Researcher: The target is a lipocalin family protein from Flavobacteriaceae, possibly a single domain of it, and the binder is a nanobody of 112 residues.

Target sequence: MKQLTRIFLALSIGIFFSCTSDDDSTSPSLSNAELIIGSWTWTAQSENGVTEDLSNCNLLETYVYNGTQAEQTDYYGDACDQSYSSTENYSIDGNILTFSDVDDETDFYSEEIIELNATTLKLKYVETYQSETFTYIDTYTKIN

Starting nanobody: EVQLVESGGGLVQAGGSLRLSCVASGISIKHHPTAWYRQPPGNERDWVATIHRKSTAEADSVKGRFTVSRDNAKNTLYLQMNSLEPEDTATYYCWDKRGMIWGQGTLVTVSS

Backbone model:
Amino acid sequence: MKQLTRIFLALSIGIFFSCTSDDDSTSPSLSNAELIIGSWTWTAQSENGVTEDLSNCNLLETYVYNGTQAEQTDYYGDACDQSYSSTENYSIDGNILTFSDVDDETDFYSEEIIELNATTLKLKYVETYQSETFTYIDTYTKIN
Amino acid sequence: EVQLVESGGGLVQAGGSLRLSCVASGISIKHHPTAWYRQPPGNERDWVATIHRKSTAEADSVKGRFTVSRDNAKNTLYLQMNSLEPEDTATYYCWDKRGMIWGQGTLVTVSS
């Protein structure tokens, strides 16, 4: 059972070390697969730790996860009034989010979930080119 | 560093065809949206077409005449332009969403 978590609530004092058990986690914690479901907006990006400016059209984008598929809607034009939607299959294994082509599951790529809670999703994507590493961190905010 | 390099522009007669290429380096364009934009002389940059995975979309003004495609093995984006009109005269840019980066552009001039 990979979902069982033993939690130690350790202060530097260590007073309650003997009081912990795996059964005191009767409150279910939501998995990443459960937490990601819903609609998100793209609110920040960085490349190698440097924040990039998002355009007005980028700030309108939506990212919808329904349990098996992710739908991304992008906006174009001066008024951001032309839209384009695309859909990928997705799966989550621990902190690894994998996207695949809806018609060809062998065509996939993965990102790392580095933060996911009820309001915030952060995904890390790494590229290596000519011995240089490019690390992208995207931040999304839940809109329900 | 991520780079996008467009090529294939030139002078063409109205009704003619051109194929533009955009070679990407430093990032794969296979999995993220990549797009063509154009900037007519003295005007703003307008969206032309986007590809993401196998899905494509084109602006209404070029639909049926322009086709965006990609060769993943060459990390290259293409724009096939048919039935060119003088109003298609512009500098054409490719853009990659992952890197949020533009190429330098390639000029297309359509004469009547």

Both are numbered sequentially, with no antibody scheme. What is the site like?

Modeller: It is mostly beta strand, with target aromatics such as W42, Y84 and Y109 among acidic residues such as D74, E88 and D107. Every structure and binding effect here, however plausible, is computed rather than measured. Each variant is compared with its parent, the best design so far.

Researcher: With S55R+T56P in CDR2, is binding tightened or loosened?

Modeller: Loosened, the prediction says. Binder R55 keeps the backbone hydrogen bond to target Y84 and adds a salt bridge to D101, but loses serine's packing on Y84. Position 56 only grazes that ring either way, and binder R53 stops packing on target E88. The new charge pair apparently fails to repay the lost fit.

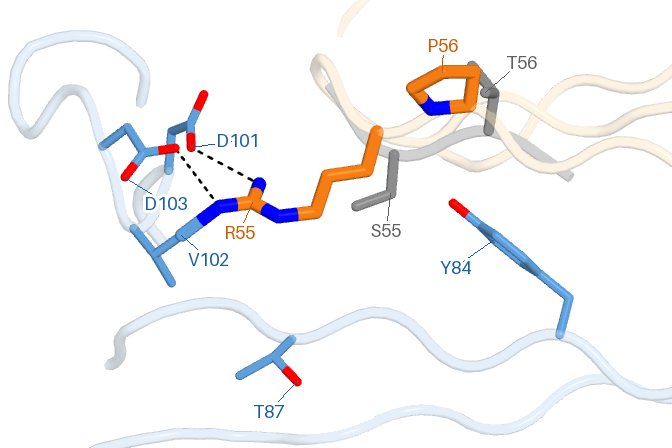
S55R+T56P near target Y84 and D101, with old side chains gray, new ones orange and target residues blue. Dashes in these pictures mark polar contacts in a single prediction; some don't hold up in repeat predictions, and the text doesn't count them.

Researcher: Would H32S+G99A, in CDR1 and CDR3, be worth keeping?

Modeller: No, predicted binding declines. Binder H32 lies against target Y109 and Y125, which the small serine cannot reach. Binder A99 settles on target Y136, but its neighbour R98 loses both that ring and its salt bridge to target D138.

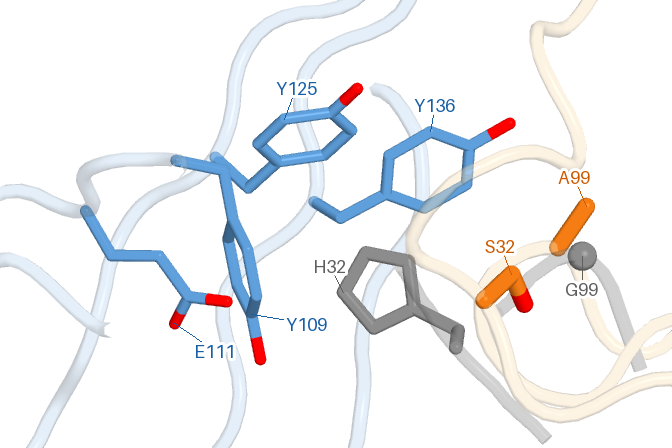
H32S+G99A with target Y109, Y125 and Y136.

Researcher: Would the nanobody bind better or worse after H31R+M100L, in the same loops?

Modeller: Much worse, by prediction. In the parent, H31 hydrogen-bonds to target D107 and rests on Y109, while binder M100 touches target W42, Q45 and L54. The variant has no reliable bound structure, so contacts cannot say which mutation is responsible.

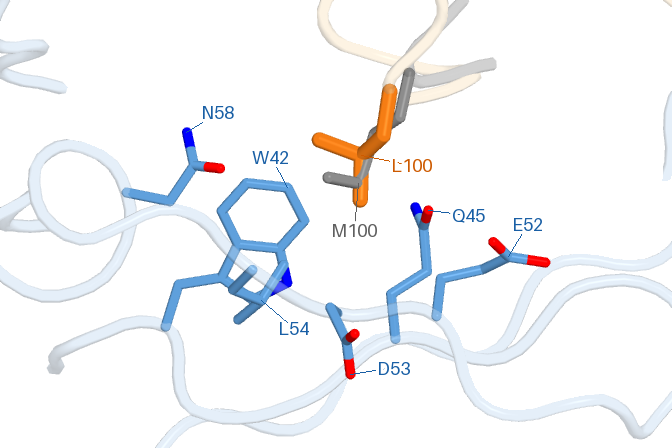
M100L with target W42, Q45 and L54.

Researcher: Is S55T+G99A an upgrade or a downgrade?

Modeller: A predicted upgrade, and it becomes the parent. The contacts don't explain why. Binder T55 only brushes target S85 and S86, giving up serine's hold on Y84, and binder A99 skims target E47 and Y136 just as glycine does.

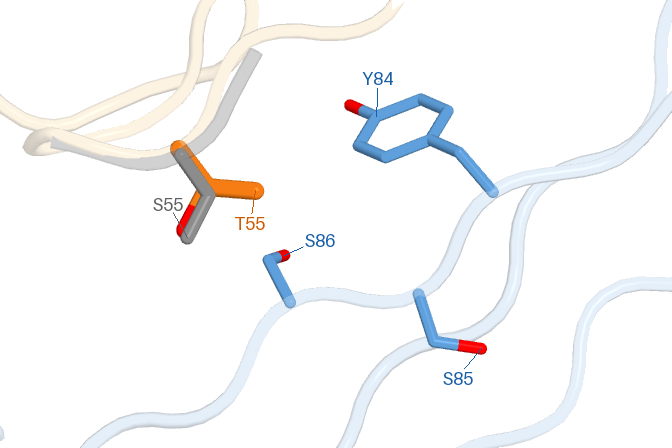
S55T with target Y84, S85 and S86.

Researcher: Does K54R+R98Y, in CDR2 and CDR3, bind more tightly than this parent?

Modeller: No, far less tightly in the model. Binder R54 preserves lysine's salt bridge to target D101, so suspicion falls on position 98. There, arginine pairs with target E111 and D138, lies against Y125 and Y136, and hydrogen-bonds through its backbone to Q45. Uncharged tyrosine keeps only glancing contacts. Binder H32 also leaves target Y109 and Y125.

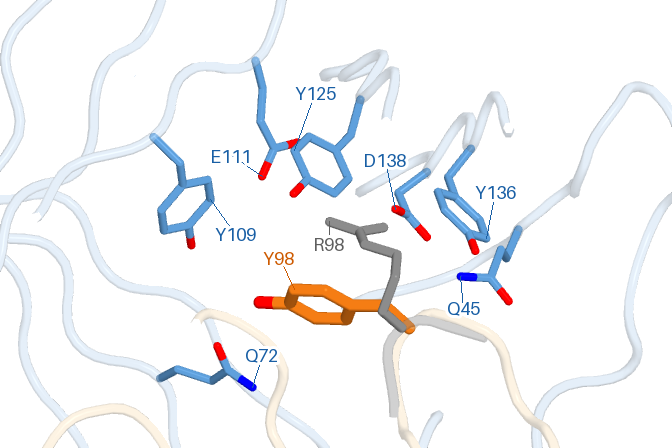
R98Y with target E111, Y125, Y136 and D138.

Researcher: Should H52F+R53F in CDR2 be avoided?

Modeller: No, it boosts predicted binding and is carried forward. Binder F52 trades a hydrogen bond to target S86 for packing on E88 and Y109. Binder F53 gives up arginine's salt bridges to target E88 and D107, but nestles among those two, F99, S100, D101 and Y109. In CDR1, S28 gains target Y129 and H32 exchanges target Y109 for E127, while K30 loses its bridge to target D107. Covering this patch with rings seems to count for more than pairing its charges.

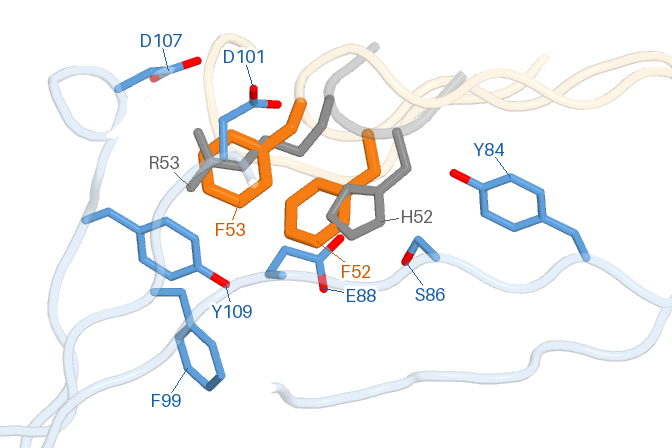
H52F+R53F with target E88, F99, D107 and Y109.

Researcher: Does K30S+M100L, in CDR1 and CDR3, tighten or loosen binding?

Modeller: Seemingly neither in the prediction, so the parent stays. Binder K30 by now hardly reaches target D107, leaving serine little to lose. Binder L100 keeps methionine's contacts with target Q45 and E52 and adds L54. Since leucine is tolerated here, H31R is the likelier culprit in the earlier pairing, though the parent differs.

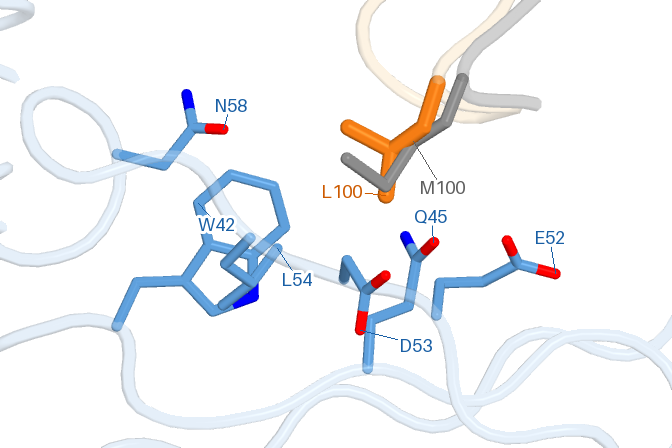
M100L with target Q45, E52 and L54.

Researcher: If K97R+A99I were adopted in CDR3, would it be worth keeping?

Modeller: No, computed binding falls steeply. Locally, little looks amiss: binder R97 retains lysine's packing on target W42 and salt bridges to E61 and D74, adding a hydrogen bond to Y63, and I99 meets target Y136. But binder V2, S28 and H32 lose their packing on target F134, Y129 and E127, respectively. The extra bulk may shift the whole nanobody.

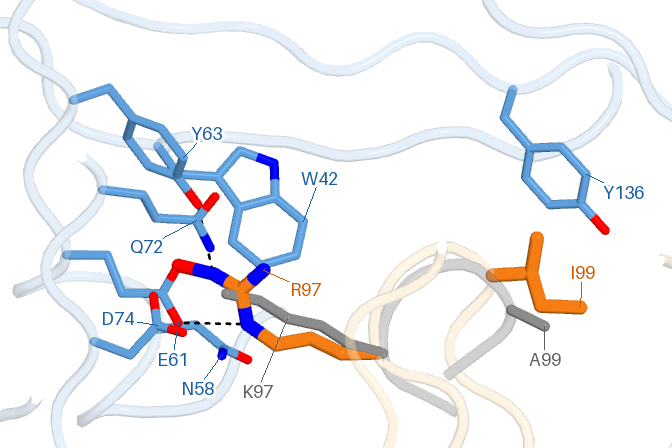
K97R+A99I with target W42, E61, D74 and Y136.

Researcher: Is binding better or worse after F53Q+T55L?

Modeller: Far worse, as modelled. Binder Q53 replaces the ring's broad packing with a hydrogen bond to target E88, and binder S28 and H32 let go of target Y129 and E127. Binder L55 reproduces the contacts threonine makes in this parent with target Y84 and S86, so the missing ring is the likelier cause.

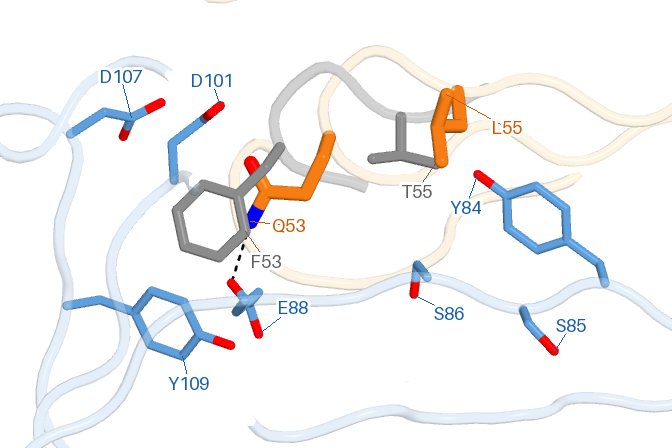
F53Q+T55L with target Y84, S86, E88 and Y109.

Researcher: Is F53R+A99G, which restores two starting residues, an upgrade or a downgrade?

Modeller: A large predicted downgrade. Binder R53 recovers salt bridges to target E88 and D107 but lacks the ring's packing on F99, S100 and Y109. The same CDR1 contacts disappear, while binder position 99 stays marginal. Even beside acidic residues, a positive charge need not beat a well-fitted ring.

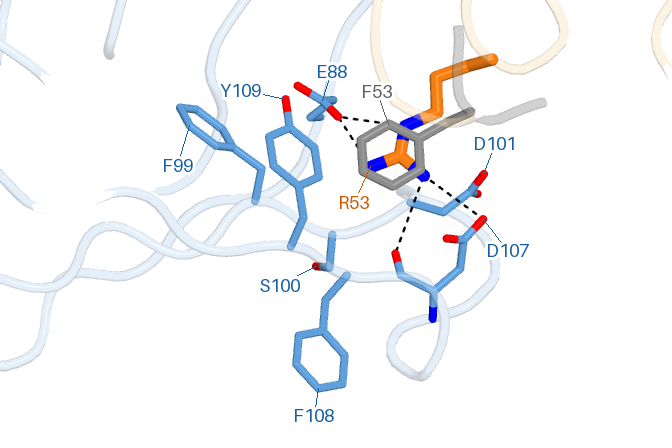
F53R with target E88, F99, D107 and Y109.

Researcher: Does F52H+F53G bind more tightly than the parent?

Modeller: No, it is expected to bind less tightly. Binder H52 regains the hydrogen bond to target S86 but leaves E88 and Y109, and G53 makes no lasting contact. CDR1 again loses its S28 and H32 contacts. Why removing both phenylalanines costs less than the previous two variants is unclear from the contacts.

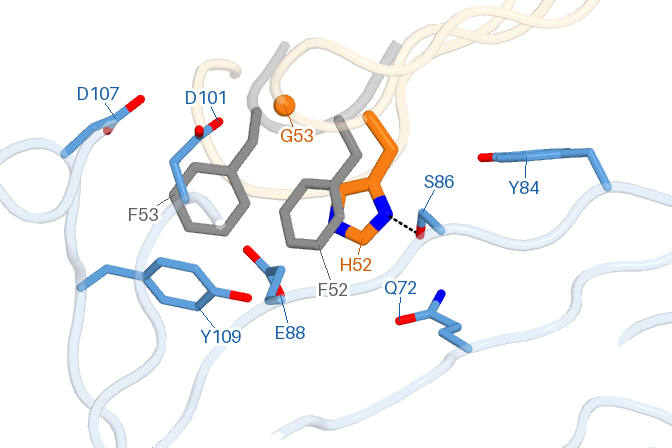
F52H+F53G with target S86, E88 and Y109.

Researcher: Should I27V+A57S, in CDR1 and CDR2, be avoided?

Modeller: Yes, predicted binding drops sharply. Binder I27 leans on target F134, whereas the shorter valine only grazes E127, and binder S28 and H32 lose target Y129 and E127. Binder S57 still meets target Y84, as alanine does. That points to lost hydrophobic reach in CDR1, though a polar residue at 57 could contribute.

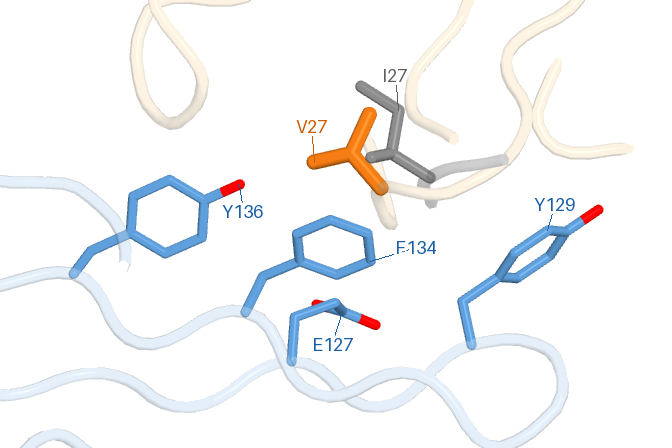
I27V with target E127, Y129 and F134.

Researcher: With K30S+A57G, is binding tightened or loosened?

Modeller: Tightened, going by the model, and this is the new parent. Binder S30 makes no stable contact, and G57 has less contact with target Y84 than alanine does. The visible gain is a backbone hydrogen bond from framework D60 to target Q82. Glycine may let that stretch settle closer, but neither mutation is tested alone.

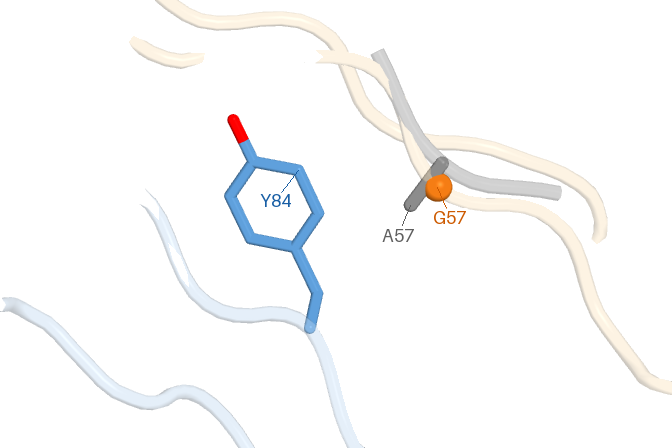
A57G with target Y84.

Researcher: Would H31F+T50D, in CDR1 and CDR2, be worth keeping?

Modeller: No, modelled binding declines greatly. Binder F31 packs on target F108 and Y109 but cannot make histidine's hydrogen bond to D107. Binder D50 keeps threonine's contacts with target Y76 and Y84, yet puts a negative charge near target D74, probably causing repulsion. The backbone bonds from binder F52 and D60 to target Y84 and Q82 also go.

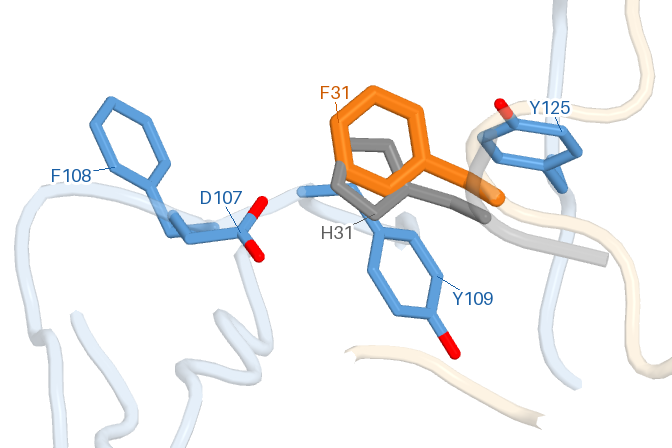
H31F with target D107, F108 and Y109.

Researcher: Would the nanobody bind better or worse after H32P+F52K?

Modeller: Worse, the prediction suggests. Proline loses binder H32's hydrogen bond and packing with target E127. Binder K52 gains a salt bridge to target E88 and a hydrogen bond to Q72 but leaves Y109, and binder D60 loses target Q82. The new polar contacts apparently cannot offset the losses.

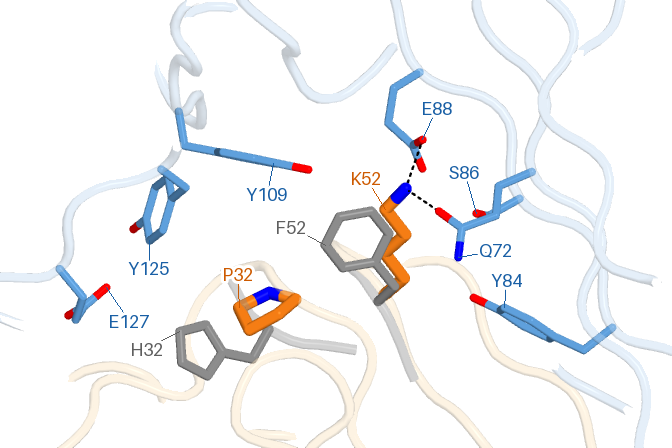
H32P+F52K with target Q72, E88, Y109 and E127.

Researcher: Which design is best overall?

Modeller: The one carrying K30S+H52F+R53F+S55T+A57G+G99A. It is predicted to bind far better than the start, with a confidently modelled interface.

Final nanobody: EVQLVESGGGLVQAGGSLRLSCVASGISISHHPTAWYRQPPGNERDWVATIFFKTTGEADSVKGRFTVSRDNAKNTLYLQMNSLEPEDTATYYCWDKRAMIWGQGTLVTVSS

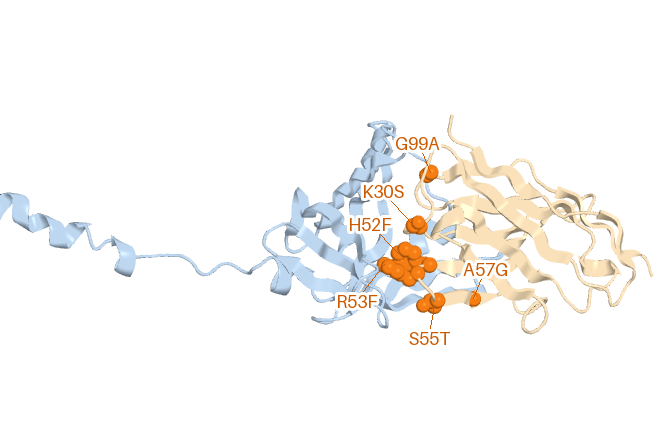
The final complex, with the target pale blue, the binder pale orange and side chains that differ from the start as orange spheres.

Researcher: What does this target want from a binder?

Modeller: The predictions favor phenylalanines at binder positions 52 and 53, covering the patch around target E88 and Y109, and a compact T55 and G57 beside target Y84. They favor positive charge in CDR3, with K97 meeting target E61 and D74, and R98 meeting target E111 while lying on Y125 and Y136. In CDR1 they favor I27 reaching target F134, and histidines at 31 and 32 hydrogen-bonding to target D107 and E127. Framework Y37 and W47 add packing on target Y76, while binder position 30 needs no charge and 100 appears to accept methionine or leucine.

They argue against losing the ring at 53, the charge at 98 or either CDR1 histidine, and against an acid at 50 or added bulk at 97 and 99 together. Mutations come in pairs throughout, so each single-position preference remains an inference.